# Sequence variants of a helical minibinder against a DUF4440 domain protein

The target was a DUF4440 domain-containing protein from Ferrimonas, and the sequence shown may be one domain of it. The binder was an 87-residue helical minibinder. No measured affinities support anything below: the structures and the outcomes alike were computed.

Target sequence: MFRFLMIGLLFAPWAHAMEVVDPNTEINPIYDLFVQAYQQLDAAPLSQRYGVKACMMGVSERDGFFEGPEQIRTAYQRWFDKIRAKEGSIDIRFRVVNRNVSDETVTDAGFYLIRYSPAESSQQAPSEFAGKFIMTFRQDDQGEWQIEVDSASRVKAELFHQATAKQGLYFAEPFEIMAAQDSHPEP

Starting binder sequence: MTLDEVKEEVKKAESIEDLKLFLIFIVKANFQETEELSEENIKKMSKKQLKQNLFKQVAIYWLQSDDGVDGLLDLAQEYIDEVKANQ

Co-folded model of the target and the binder:
């Protein structure tokens, strides 16, 4: 019988290595993209990570849903532009507490913490607020993970701080606490 | 009404009772209730502490709404009036 086993072994290791794709290593970087978008006040790279059929729940009482990358980009950029106009900054941290994995979808539940820092000229202290979220990711035809559903609502910040780390899930440190809050600014 | 205009109204305010009620209202609206920002502790704050906390809470309110701070002073005044009517 012909000795094709030597050539077959060269291909089999490659096929096996392609099957070991850890969803955590593919999904977790998406949270870093949110962090970068907030720090840069630039929604364009973030919006491209939303699928063409993506749906984002609006956070304002008057918002409905934003559908697709362009509406989502516009919503985020409007919010970022209002912060930039005040010469402020924002940062975000995420803690994923649950990740449900299926063949083509991943659903995360977790908490976020946002720090808003007003313009330094205002001499006002930063503020922090939190929310909970559910995000669903779907793998497209090229194997790229895209955000399909993005929903969030407000919570007390203690829920973020009380979240427990789980192996392999995205889990950020909180913001450093500002010192000297006891001093009285004189007019 | 802009963020800066609301902050100026807070800065001009002279009624400590109104400032306490405003802070209680906005802390609840912002999901910012803590032991330090409890109704009990807010009632013990100085005018200076009340204004400092209100500036933070007004910024949080502004960030969490597309409408910014539109209607915030009206909503706060409605709360103040309701509480005083029940005293």

The site on the target combined a greasy, aromatic center with a largely basic rim. W79 and I83 came from helices, and Y116 and F129 from strands. Around them lay the target's K82, K86, R154, K156 and R62, with one acidic loop residue, D63, close by. The polar Q124 and the strand residue S127 completed the surface most relevant here.

In the starting model, the binder's helix 4 covered much of this site. Its I60, W62 and L63 supplied most of the hydrophobic contact, and A59 lay against the target's Y116. Helix 1 contributed D4, in a salt bridge with the target's K86, and K7, hydrogen-bonded to the target's Q124. Binder loops placed F31 against R154 and D67 in a salt bridge with R62. Each variant below was built on the best design so far and compared with it.

## 1. K to L at position 56, with S to G at position 65

This double mutation was expected to hurt, and the best design so far stayed unchanged. K56, on helix 4, had made a backbone hydrogen bond to the target's S127. S65, in the loop after that helix, had made one to K82. The variant's placement was too uncertain to show what replaced them. Leucine removed a positive charge and glycine added backbone freedom, either of which might have contributed, but the pair could not be separated.

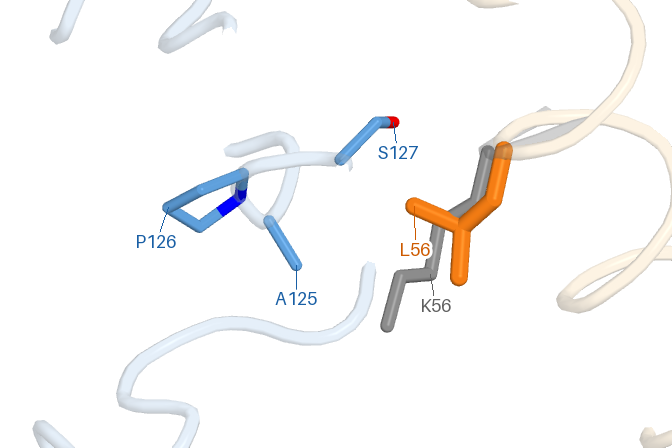
Close-up of K56L, with the old side chain in gray, the new one in orange and the target's A125, P126 and S127 in blue. Each close-up shows one of several predicted models, with close polar atoms joined by dashes; the description keeps to bonds found in a majority of the models.

## 2. K to R at position 56

The mutation was predicted to make essentially no difference, so K56 was kept. Arginine preserved the positive charge, which may be why the change was tolerated. The contacts did move: the backbone hydrogen bond to the target's S127 gave way to slight contact with A125 and S127. Elsewhere, the binder's F31 gained contact with V155, while A59 lost its packing against Y116.

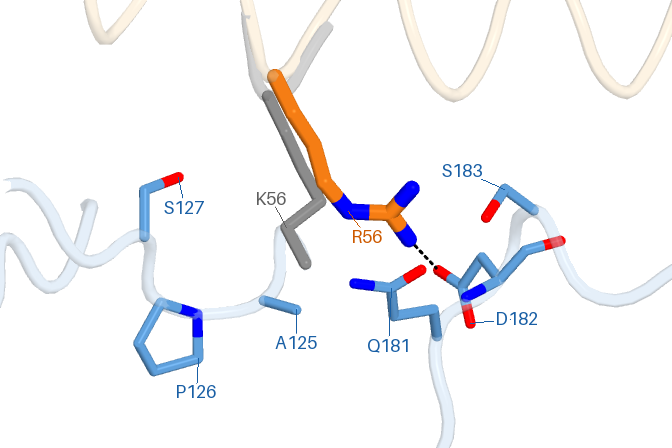
Close-up of K56R beside the target's A125, P126, S127, Q181, D182 and S183.

## 3. Q to M at position 52, with L to F at position 63

The variant scored below the best design so far, and neither mutation was kept. Both positions are on helix 4. Q52 had rested on the target's P185, near the chain's end. L63 had been more deeply engaged, touching I83, Y116 and F129 while its backbone hydrogen-bonded to W79. No reliable arrangement emerged for the new side chains. Phenylalanine's bulkier ring may have fitted poorly where leucine had sat, although Q52M could also have played a part.

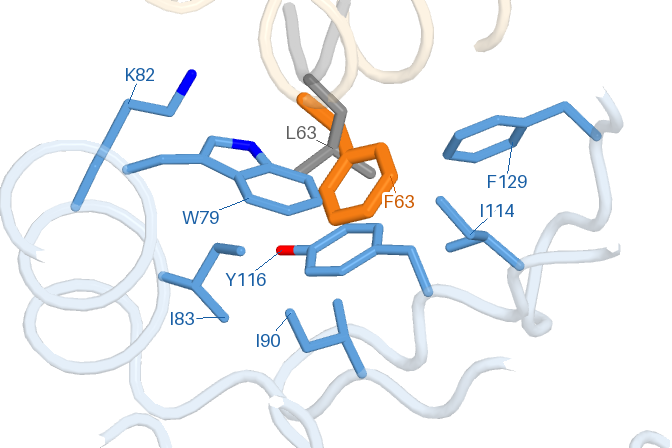
Close-up of L63F among the target's W79, K82, I83, I90, I114, Y116 and F129.

## 4. E to Y at position 33

No real change was predicted, and E33 was retained. This loop residue had made only marginal contact with the target's K156, whereas tyrosine packed against it. The added contact brought no predicted gain. Perhaps it merely offset the loss of a negative charge near a lysine.

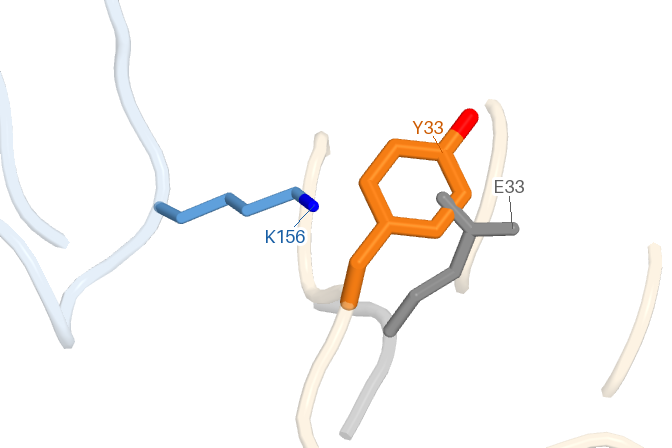
Close-up of E33Y beside the target's K156.

## 5. A to P at position 59

This single mutation was expected to help, and A59P was carried forward. Position 59 lies on helix 4, facing the target's Y116. Alanine had packed on that tyrosine and proline did the same, so the listed contacts do not explain the improvement. One possibility is that proline's restricted backbone held this segment in a favorable shape.

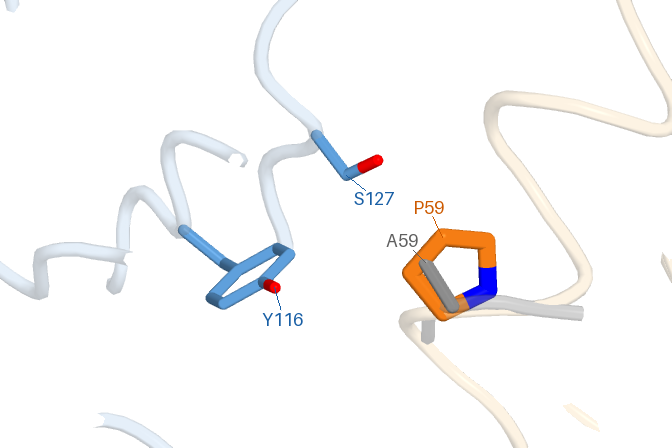
Close-up of A59P beside the target's Y116 and S127.

## 6. W to F at position 62

A large predicted loss followed, and W62 was kept. On helix 4, the tryptophan had packed across the target's K82, K86 and Y116, and its backbone had hydrogen-bonded to K82. The phenylalanine version had no dependable pose, so the fate of those contacts is unknown. Phenylalanine is also aromatic but smaller, and it probably could not cover the same surface. As the only mutation made, W62F can be held responsible for the predicted drop.

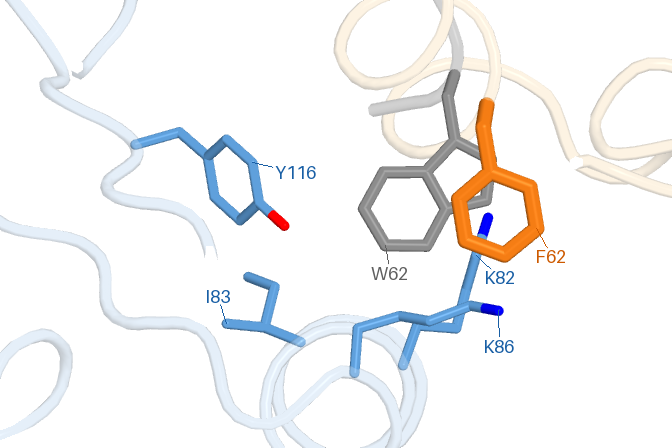
Close-up of W62F beside the target's K82, I83, K86 and Y116.

## 7. K to L at position 7, with S to N at position 65

Together these mutations scored above the best design so far, and both were carried forward. The gain came despite local losses. On helix 1, K7 had packed on and hydrogen-bonded to the target's Q124, which L7 only grazed. In the loop, S65 had made a backbone hydrogen bond to K82, while N65 made only light contact with K82 and R154.

New contacts appeared on helix 4: F55 packed on Q124, and Q64 packed on F129 and made a backbone hydrogen bond to R154. These may have outweighed what was lost, but the model did not show which mutation was responsible.

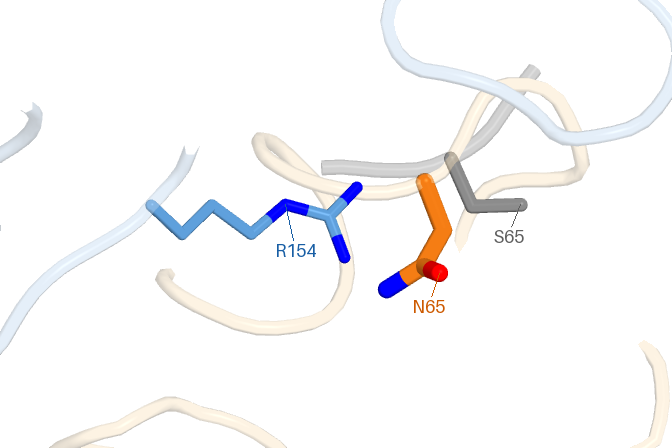
Close-up of S65N beside the target's R154.

## 8. F to M at position 31, with E to F at position 33

The pair was expected to hurt, and both original residues stayed. M31 still packed on the target's R154, as F31 had. At the neighboring loop position, E33 had by now formed a salt bridge with K156, and F33 barely met that lysine. The backbone hydrogen bond from the binder's Q64 to R154 also disappeared. Weaker engagement of K156 may have mattered, since the tolerated tyrosine at position 33 had packed there. F31M was not tested separately.

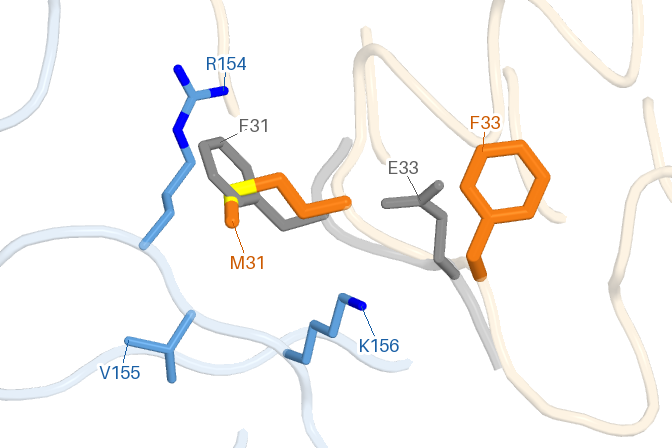
Close-up of F31M and E33F beside the target's R154, V155 and K156.

## 9. L to R at position 7, with D to S at position 66

This variant scored below the best design so far, which remained in place. Position 66, in the loop after helix 4, looked improved on its own. D66 had packed on the target's S60 but sat near the like-charged D63; S66 hydrogen-bonded to D63 and made a backbone hydrogen bond to S60. R7, in contrast, found no lasting contact with the target.

F31 gained contact with V155, but helix 4 lost both the backbone hydrogen bond from K56 to S127 and the packing of P59 on Y116. Those losses may have outweighed the relief of charge repulsion, though the two mutations cannot be judged separately.

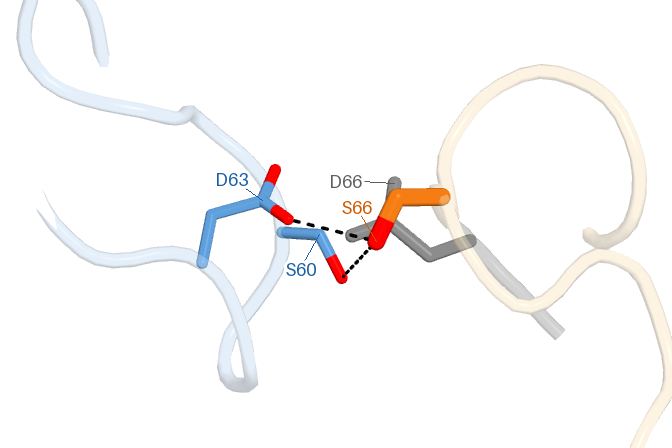
Close-up of D66S beside the target's S60 and D63.

## 10. F to I at position 31, with K to R at position 56

A predicted gain resulted, and both mutations were carried forward. In the loop, F31 had packed on the target's R154 alone, whereas I31 reached R154, V155 and K156. On helix 4, R56 kept the backbone hydrogen bond to S127 but gave up K56's packing on A125.

The broader contact of isoleucine, a compact hydrophobic residue, is a plausible source of the gain. K56R alone had made no real difference earlier, which leans the same way, but that test was made in a different background and does not settle the matter.

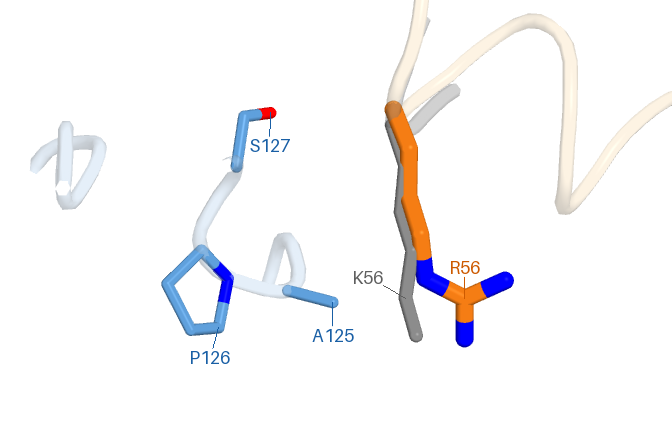
Close-up of K56R beside the target's A125, P126 and S127.

## 11. L to S at position 63, with N to L at position 65

The prediction was a large loss, and neither mutation was kept. L63 had packed on the target's W79, I83, Y116 and F129. S63 retained the backbone hydrogen bond to W79 but packed only on Y116. Serine is small and polar, so it probably left much of this greasy surface uncovered.

L65 packed on S60 and formed a backbone hydrogen bond to K82, yet the whole binder shifted. W62 gained contact with I83, and D66 formed a salt bridge with R78, while the backbone hydrogen bonds from R56 to S127 and from Q64 to R154 were lost. N65L may have contributed to the shift.

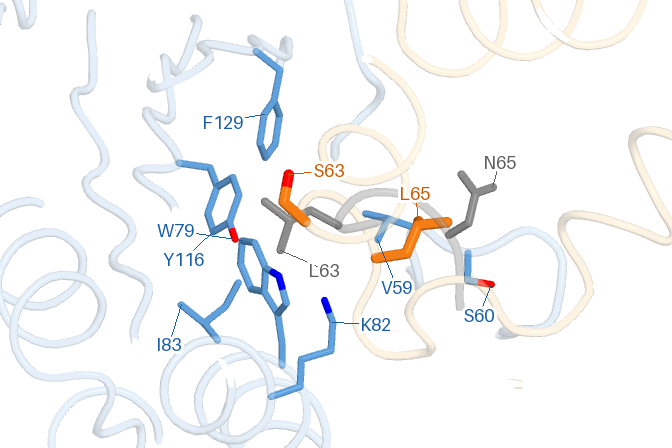
Close-up of L63S and N65L beside the target's V59, S60, W79, K82, I83, Y116 and F129.

## 12. Q to E at position 49, with D to E at position 67

The two mutations left the prediction practically level, and the best design so far was retained. Position 49, on helix 4, had no steady contact with the target before or after. In the loop, D67 had formed a salt bridge with the target's R62; E67 preserved it and also packed on the arginine. Keeping the negative charge probably explains why position 67 tolerated the change.

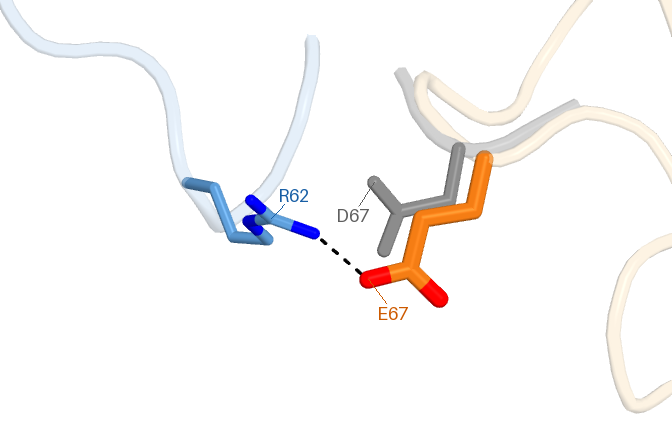
Close-up of D67E beside the target's R62.

## 13. I to Y at position 60, with G to L at position 68

This pair was predicted to be much worse, so I60 and G68 remained. I60, on helix 4, had packed on the target's S127 and F129. G68, in the following loop, had only skimmed K82. The model could not settle on a pose for the variant. Tyrosine is larger than isoleucine and carries a polar hydroxyl, so it may have suited the space poorly, but the leucine at position 68 is an equally open explanation.

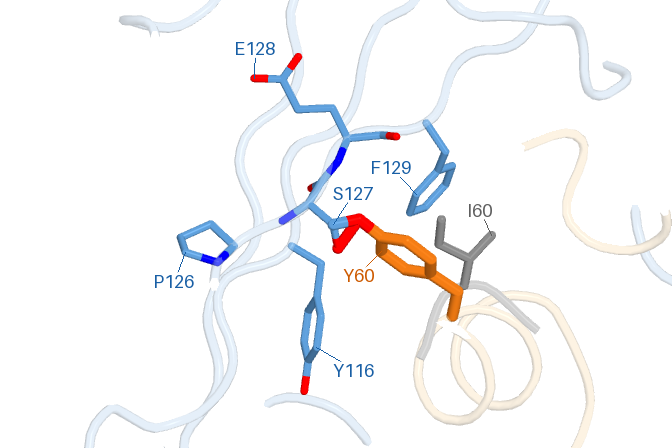
Close-up of I60Y beside the target's Y116, P126, S127, E128 and F129.

## 14. E to K at position 33, with P to L at position 59

Another large loss was predicted, and both original residues were kept. E33 had packed on the target's K156, and P59 on Y116. The variant's own interface was not resolved with any confidence. Lysine at position 33 would bring a positive charge toward another lysine, a likely source of repulsion. Leucine at position 59 gave up proline's rigidity, and the pair does not show which change did more harm.

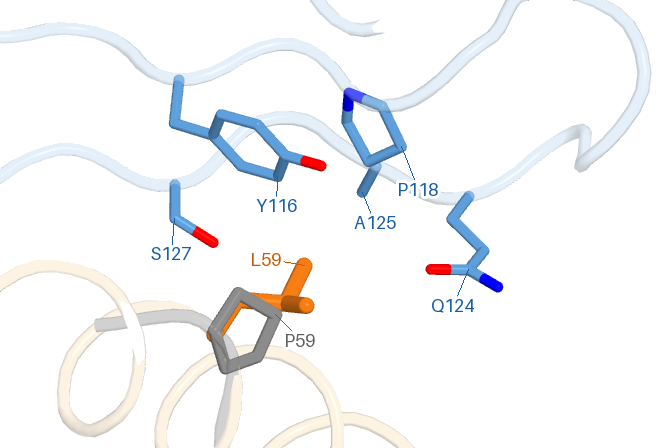
Close-up of P59L, laid onto the earlier design's pose, beside the target's Y116, P118, Q124, A125 and S127.

## 15. D to G at position 4, with P to M at position 59

The variant scored far below the best design so far, which again stayed unchanged. D4, on helix 1, had formed a salt bridge with the target's K86, and glycine has no side chain with which to form one. P59 had packed on Y116, and methionine replaced it with a longer, more flexible chain. Without a trustworthy pose, the predicted loss could not be divided between the two positions.

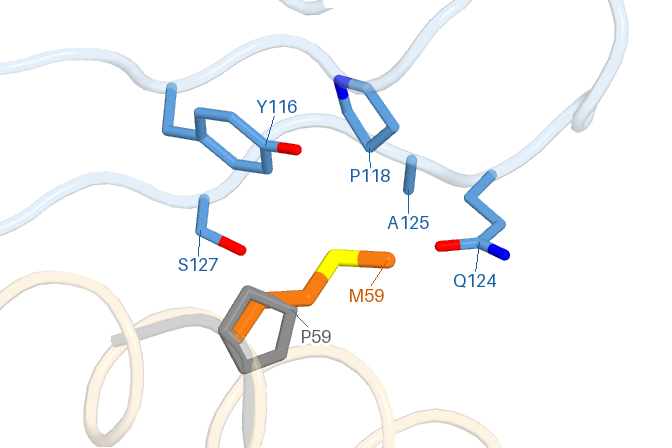
Close-up of P59M, laid onto the earlier design's pose, beside the target's Y116, P118, Q124, A125 and S127.

## 16. P to K at position 59

Made alone, this mutation was expected to hurt badly, and P59 was kept. K59 hydrogen-bonded to the target's Q124 but no longer packed on Y116. Other helix 4 contacts went too: F55 left Q124, R56 lost its backbone hydrogen bond to S127, and L63 no longer packed on W79. One new polar contact probably could not repay that wider loss. Here the predicted drop belongs to position 59 alone.

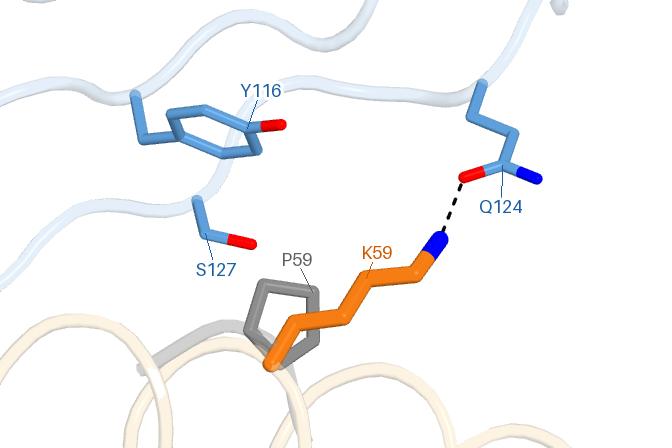
Close-up of P59K beside the target's Y116, Q124 and S127.

## The best design overall

The best design was the one reached with F31I and K56R in variant 10. Relative to the start, it carried K7L, F31I, K56R, A59P and S65N, and its predicted gain over that start was large.

Final binder sequence: MTLDEVLEEVKKAESIEDLKLFLIFIVKANIQETEELSEENIKKMSKKQLKQNLFRQVPIYWLQNDDGVDGLLDLAQEYIDEVKANQ

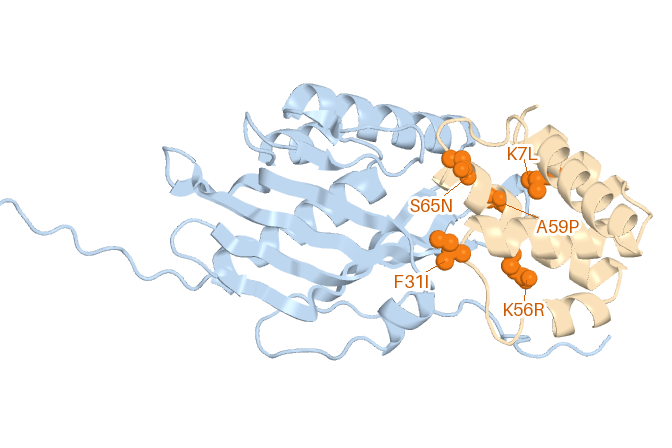
The whole final complex, with the target in pale blue, the binder in pale orange and the side chains that differ from the start shown as orange spheres.

## What this target wants from a binder

The predictions favored a hydrophobic core on helix 4, set against the target's W79, I83, Y116 and F129. W62 had the clearest support, because phenylalanine alone brought a large predicted loss. Leucine was favored at position 63 and isoleucine at position 60, though every alternative there was tested alongside another mutation. Proline was the preferred residue at position 59: it outscored alanine, and lysine alone was much worse. Leucine and methionine also fared badly there, but in pairs.

Around that core, the predictions favored matching the target's basic rim with acidic side chains. An acidic residue at position 67 kept the salt bridge with R62, and aspartate and glutamate performed alike. D4 paired with K86, although its loss was tested only together with P59M. At position 33, glutamate and tyrosine were equivalent, while lysine appeared only in a much poorer pair and is best avoided near K156.

Other preferences are less certain. Isoleucine at position 31 reached more of the target than phenylalanine did, but its gain came with K56R. Position 56 accepted lysine or arginine, and its recurring contact with S127 came from the backbone. L7 and N65 improved the prediction only as a pair. D66 remained close to the like-charged D63 in the final model, and the one attempt to relieve this, made together with L7R, was expected to hurt.

The main things to avoid were shrinking the large hydrophobic side chains, replacing P59, and judging a mutation by one new hydrogen bond when contacts elsewhere on helix 4 were lost.